# Designing a minibinder against a HEPN domain-containing protein

The target was a HEPN domain-containing protein from unclassified Candidatus Micrarchaeota.

Target sequence: MEKPDAGQASDWLRQAEADFIAAGHSALLGDFHVAVFSYQQAAEKALKAVLLAQGKNIKKTHDLNAIGRQTGLPKSMQDGARWLSNAYIQSRYGMVEDKIPAEAFTAKHSAKAAFAAEELITWCRKNIAKKK

Starting binder sequence: MKDKKEIIKAIKKAFKRLEKIIKKYAKNDDNFFKVFAKIIMKIQELIQEIKKKVKNDKLRKELIKVIKKYYVQIIDKLQKKRYKQDD

All structures and binding effects here were predicted, not measured, and could be mistaken.

## 1. Positions 29, 37, 43 and 71

We began with four binder mutations: glutamate in place of Asp29, tyrosine in place of Ala37, valine in place of Ile43 and histidine in place of Tyr71. Together they were predicted to be severely damaging, so the starting design remained the parent.

Ala37 had rested against the target's Phe115, while Ile43 and Tyr71 both met its Leu28. The mutant could not be placed reliably on the target. Crowding by the new tyrosine was one possibility, but no single mutation could be blamed.

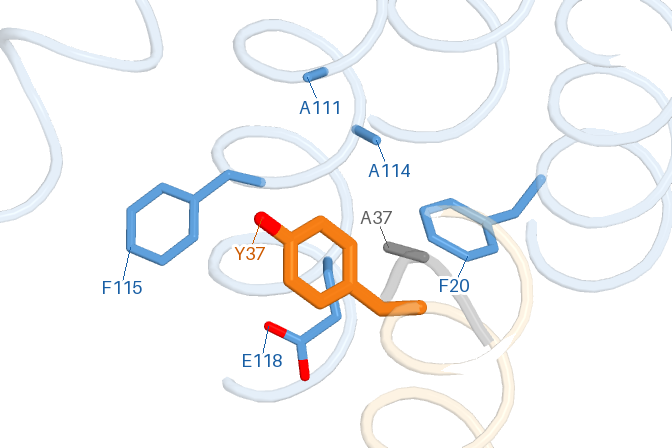
Tyrosine in place of Ala37 near the target's Phe20, Phe115 and Glu118, with the old side chain gray, the new one orange and target residues blue. These views use one predicted model apiece and draw its polar contacts as dashes; only those that persist from model to model count as bonds in the text.

## 2. Position 38

Isoleucine in place of Lys38, on the binder's second helix, was predicted to boost binding, and this design became the parent.

The lysine had only grazed the target's Phe115, whereas isoleucine settled against it. A branched hydrocarbon probably suited that aromatic ring better than a flexible, charged chain. The binder's Gln44 also gained a hydrogen bond to the target's backbone at Ala27.

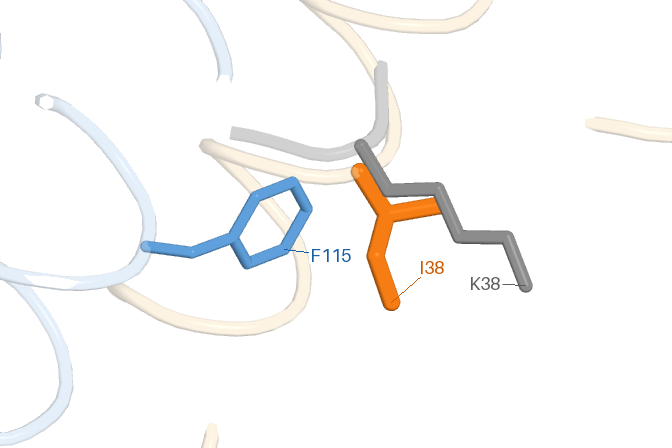
Isoleucine in place of Lys38, with the target's Phe115.

## 3. Position 71

With phenylalanine in place of Tyr71, on the third helix, predicted affinity was lower, and we kept tyrosine.

Both rings lay against the target's His25 and Leu28, but only tyrosine had a hydroxyl to hydrogen-bond with the histidine. That bond apparently mattered more than the packing gained elsewhere by the binder's Gln44 and Lys68.

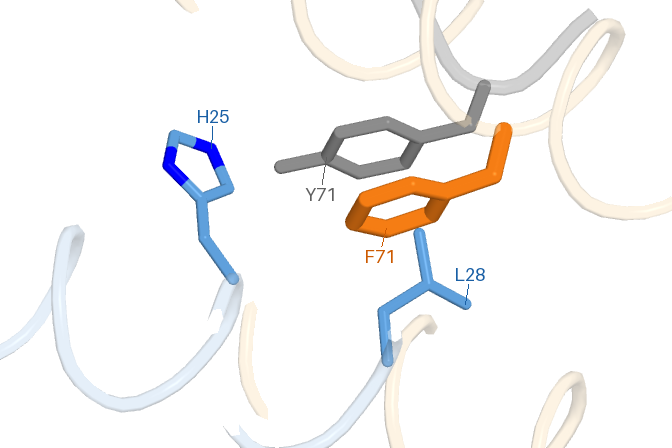
Phenylalanine in place of Tyr71, with the target's His25 and Leu28.

## 4. Position 44

Threonine in place of Gln44, on the second helix, came out ahead in the prediction and was carried forward.

Glutamine had hydrogen-bonded to the target's backbone at Ala27 and Leu28 and touched its Ala27 and Phe32. Threonine kept only the Phe32 contact. Those losses did not explain the gain, though a shorter side chain may have cost less to hold still.

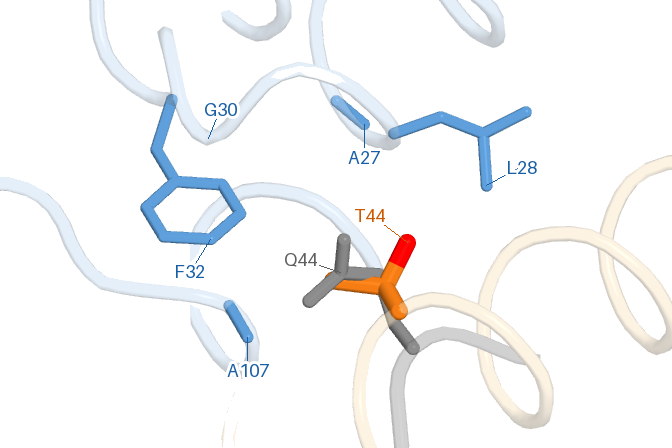
Threonine in place of Gln44, with the target's Ala27, Leu28 and Phe32.

## 5. Positions 36, 37, 38 and 44

This step put tyrosine in place of Phe36, glycine in place of Ala37, leucine in place of Ile38 and glycine in place of Thr44. The result was expected to be a far weaker binder and was set aside.

In the parent, Phe36 covered the target's Phe20, Ile21 and Gly24, Ala37 and Ile38 shared its Phe115, and Thr44 met its Phe32. No dependable complex emerged for the mutant. The glycines might have loosened the helix, or the hydroxyl might have intruded on a nonpolar patch.

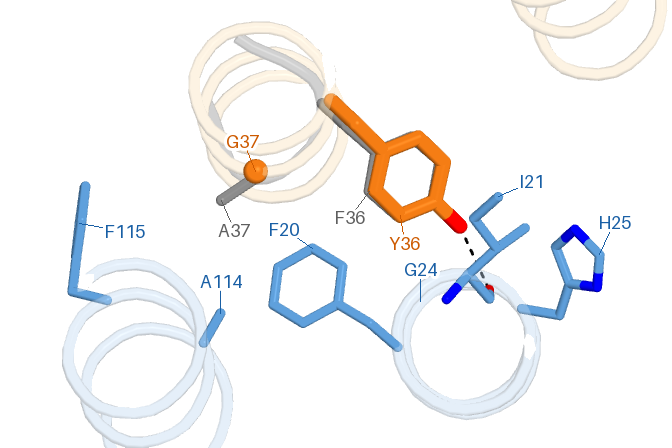
Tyrosine in place of Phe36 and glycine in place of Ala37, with the target's Phe20, Ile21, Gly24 and Phe115.

## 6. Positions 17, 33, 43 and 72

Next came aspartate in place of Arg17, leucine in place of Phe33, serine in place of Ile43 and asparagine in place of Val72. The combination was predicted to be advantageous, and all four entered the parent.

Phe33 had touched the target's Glu17, Phe20 and Ile21; leucine sat against its Phe20, Glu118 and Ile121 instead. The binder's Ser43 and Ile40 largely withdrew from the target's Leu28, while Ile47 took up contact there. The binder's Asp30 also reached the target's Lys126. Binder positions 17 and 72 made no lasting contact before or after. Leucine may have fitted better, but the credit belonged to the group.

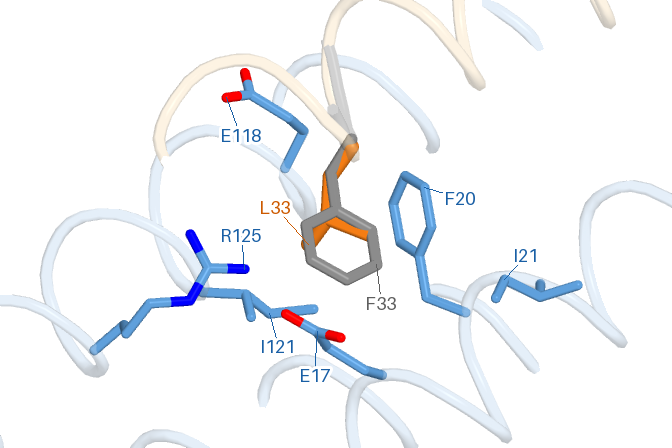
Leucine in place of Phe33, with the target's Glu17, Phe20, Ile21, Glu118 and Ile121.

## 7. Position 33

Lysine in place of Leu33 was predicted to diminish binding sharply, so leucine stayed.

No trustworthy arrangement of the two proteins was found. Leucine had covered the target's Phe20 and Ile121, and burying a charge against those nonpolar groups was probably costly, even with its Glu118 nearby.

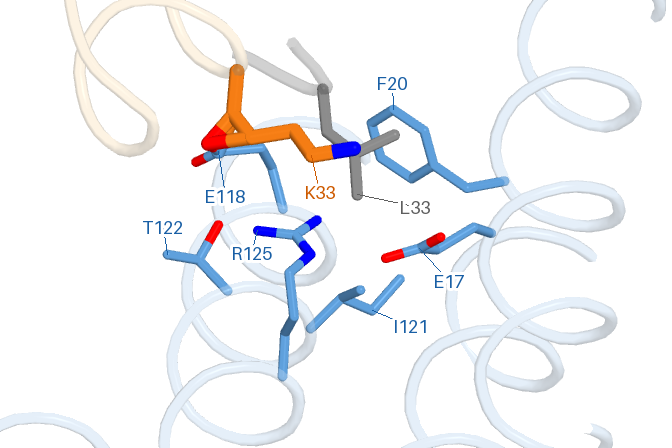
Lysine in place of Leu33, with the target's Phe20, Glu118 and Ile121.

## 8. Position 30

Serine in place of Asp30, early in the second helix, was predicted to be tolerated, without improving on the parent, which we retained.

Aspartate had formed a salt bridge with the target's Arg125 and touched its Lys126. Serine merely brushed the target's Thr122. The bridge seemed dispensable, perhaps because water competed for those charges.

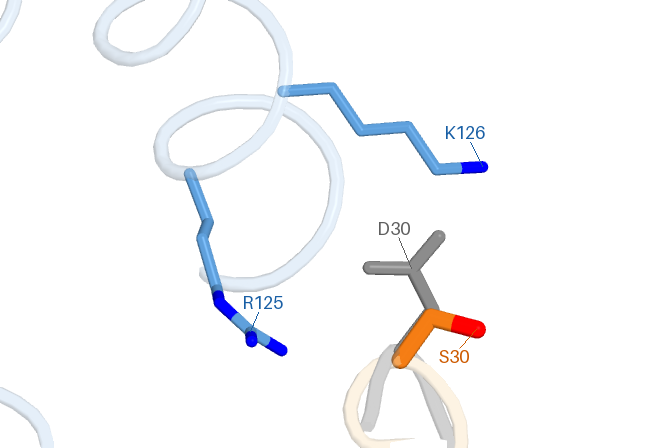
Serine in place of Asp30, with the target's Arg125 and Lys126.

## 9. Position 40

Leucine in place of Ile40, midway along the second helix, came out behind in the prediction and was dropped.

It preserved the contact with the target's Gly24 and added one with its Leu28, but the binder's Tyr71 lost its hydrogen bond to the target's His25. Changing the side chain's shape may have disturbed that neighboring interaction.

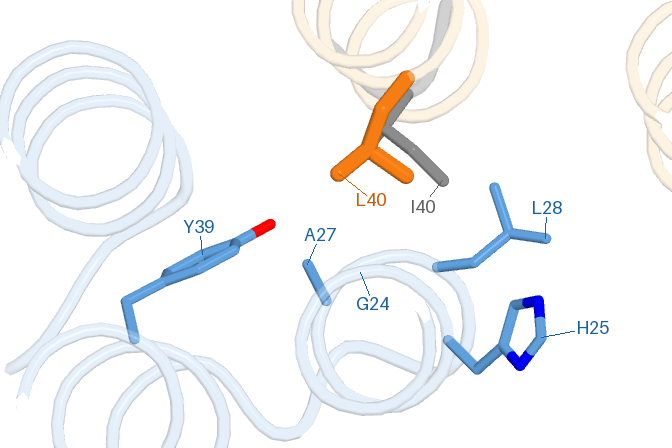
Leucine in place of Ile40, with the target's Gly24, His25 and Leu28.

## 10. Positions 2, 40, 48 and 68

Here we had serine in place of Lys2, alanine in place of Ile40, glutamate in place of Gln48 and valine in place of Lys68. Predicted affinity was lower, and the parent stood.

Binder position 2 stayed clear of the target, Glu48 kept glutamine's contact with the target's Phe32, and Val68 reached its Leu28. Alanine, however, scarcely reached the target's Gly24, which the binder's Phe36 also left. Tyr71 again lost its hydrogen bond, although the binder's Asn72 formed one with the target's His25. Poorer coverage of Gly24 was a plausible cause, but this step did not isolate it.

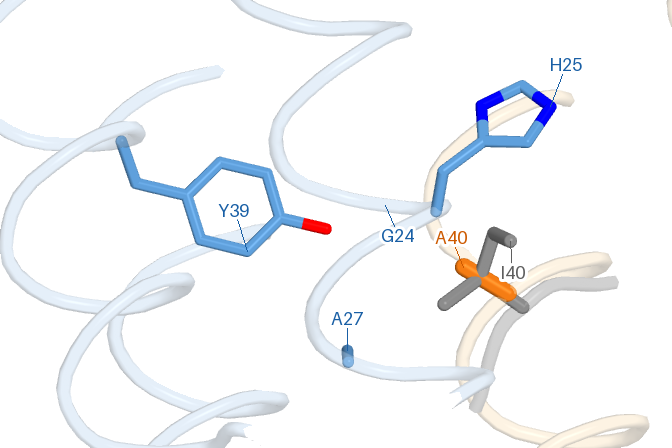
Alanine in place of Ile40, with the target's Gly24, His25 and Tyr39.

## 11. Position 37

The design with valine in place of Ala37 was expected to be a weaker binder, so alanine remained.

Valine touched the target's Phe20, Ala114 and Glu118 as well as Phe115. Meanwhile, the binder's Leu33 lost the target's Glu118, and Ile38 lost its Phe115. The extra bulk seemed to prop neighboring side chains away from the surface.

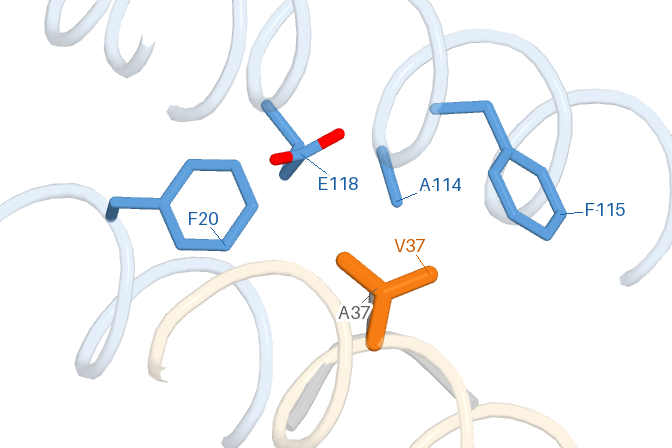
Valine in place of Ala37, with the target's Phe20, Ala114, Phe115 and Glu118.

## 12. Position 41

Asparagine in place of Met41, on the second helix, left predicted affinity about the same and was not adopted.

Methionine had spanned the target's Ala111 and Phe115; the shorter, polar asparagine reached only Ala111. Renewed contact between the binder's Ile40 and the target's Leu28 may have compensated.

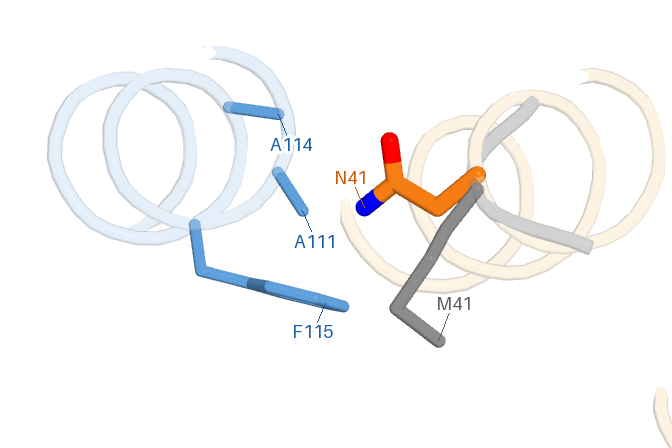
Asparagine in place of Met41, with the target's Ala111 and Phe115.

## 13. Position 29

Arginine in place of Asp29, near the start of the second helix, was predicted to be neutral, leaving the parent unchanged.

Aspartate's backbone had hydrogen-bonded to the target's Arg125. Arginine instead formed a salt bridge with the target's Glu17 while lying against the positive Arg125. Attraction and repulsion may have roughly cancelled.

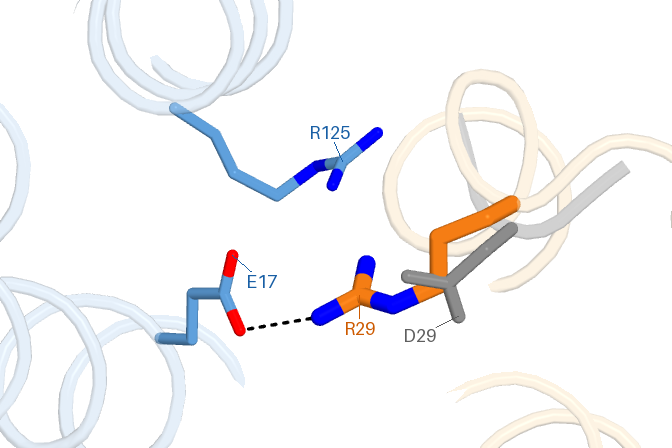
Arginine in place of Asp29, with the target's Glu17 and Arg125.

## 14. Position 33

Tyrosine in place of Leu33 was predicted to diminish binding and was not kept.

It retained leucine's partners, added contacts with the target's Glu17 and Arg125, and hydrogen-bonded to that glutamate. The contacts alone did not explain the decline; perhaps the larger, more polar ring fitted less comfortably.

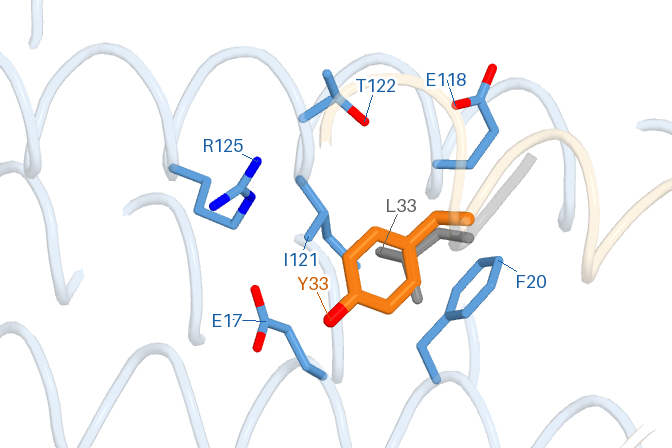
Tyrosine in place of Leu33, with the target's Glu17, Phe20, Ile121 and Arg125.

## 15. Positions 29, 30, 33 and 71

This step combined lysine in place of Asp29, serine in place of Asp30, aspartate in place of Leu33 and asparagine in place of Tyr71. It came out far behind in the prediction, and none was carried forward.

Binder positions 29 and 30 lost their bonds to the target's Arg125. Asp33 formed a salt bridge there, but gave up the target's Ile121 and approached its negative Glu17. Asn71 lost the target's His25, and the binder's Phe36 left the target's Phe20 and Gly24. Since Ser30 alone had been tolerated, suspicion fell mainly on positions 33 and 71.

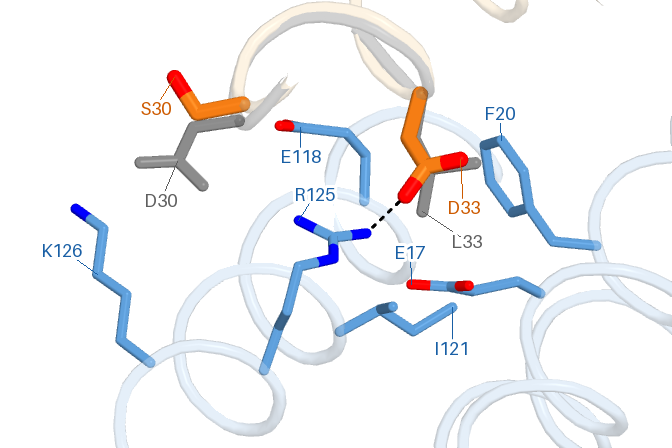
Aspartate in place of Leu33 and serine in place of Asp30, with the target's Glu17, Phe20, Arg125 and Lys126.

## 16. Position 82

Aspartate in place of Arg82, on the third helix, was predicted to make little difference, and we stayed with the parent.

Arginine had paired with the target's Glu17 while sitting near its Arg125. Aspartate made no lasting contact, so an attraction and a repulsion disappeared together, possibly offsetting each other.

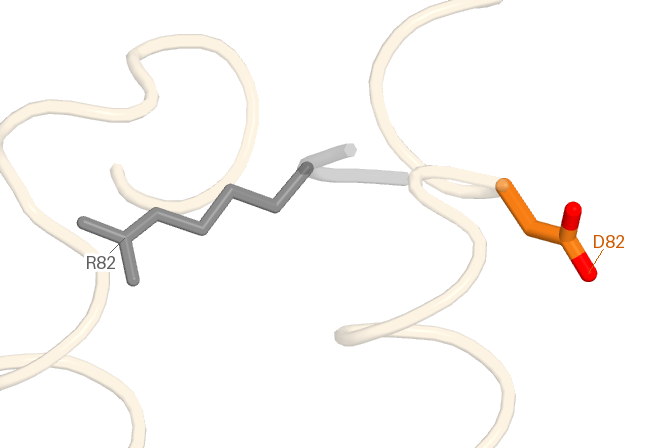
Aspartate in place of Arg82, with the old binder overlaid on the new pose and no target residue close enough to draw.

## 17. Position 33

With proline in place of Leu33, predicted affinity was far lower, and the mutation was discarded.

The binder shifted, and position 33 left the target's Phe20 and Ile121 to lie against its Phe115, Glu118 and Glu119. The binder's Phe36 also lost the target's Ile21. Proline lacks a backbone amide hydrogen and may have distorted the helix.

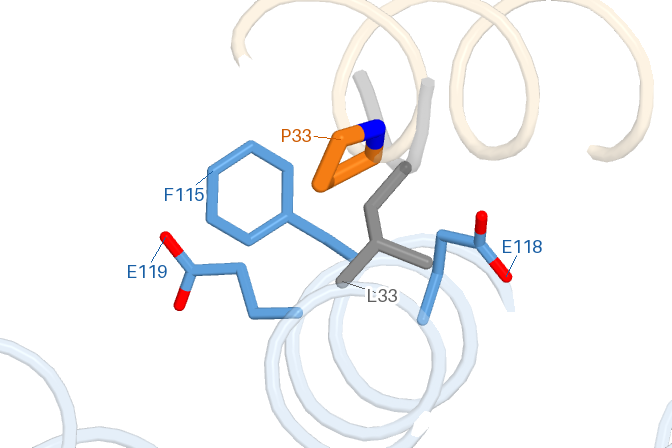
Proline in place of Leu33, with the old binder overlaid on the new pose and the target's Phe115, Glu118 and Glu119.

## 18. Position 33

Valine in place of Leu33 was predicted to be highly damaging, and the parent was retained.

Valine still touched leucine's partners, plus the target's Glu17. However, the binder's Phe36 lost the target's Phe20 and Gly24, and Ala37 moved off its Phe115. Being nonpolar was apparently insufficient: this shorter residue, branched near the backbone, seemed to seat the helix differently.

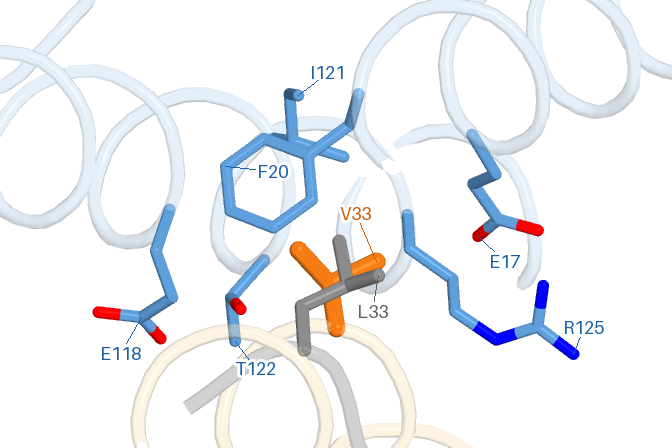
Valine in place of Leu33, with the target's Glu17, Phe20, Glu118 and Ile121.

## What the predictions favored

The best design came from step 6 and was expected to be a far stronger binder than the start, with a confidently modelled interface. It carried Ile38 and Thr44, together with Asp17, Leu33, Ser43 and Asn72.

Final binder sequence: MKDKKEIIKAIKKAFKDLEKIIKKYAKNDDNFLKVFAIIIMKSTELIQEIKKKVKNDKLRKELIKVIKKYYNQIIDKLQKKRYKQDD

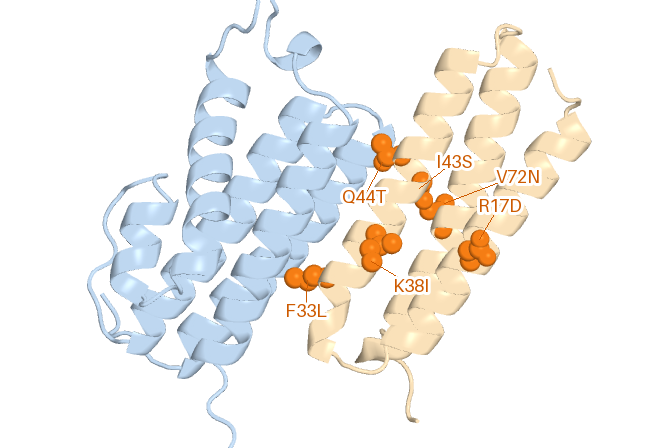
The final complex, with the target pale blue, the binder pale orange and side chains differing from the start as orange spheres.

The predictions favored a largely nonpolar face on the binder's second helix. Leucine suited position 33, against the target's Phe20 and Ile121, while Phe36 and Ile40 covered the surface around its Gly24. The target's Phe115 was best served by a small alanine at binder position 37 and isoleucine at 38, and its Phe32 by threonine at 44. On the third helix, Tyr71 supplied both a ring for the target's Leu28 and a hydroxyl for its His25.

Binder positions 29, 30, 41 and 82 each tolerated a quite different side chain, and salt bridges around the target's Glu17 and Arg125 seemed to add little. The predictions argued against charge, proline, valine or tyrosine at 33, extra bulk at 37, reshaping 40 and removing the hydroxyl at 71. Above all, they favored side chains that fitted without unseating their neighbors.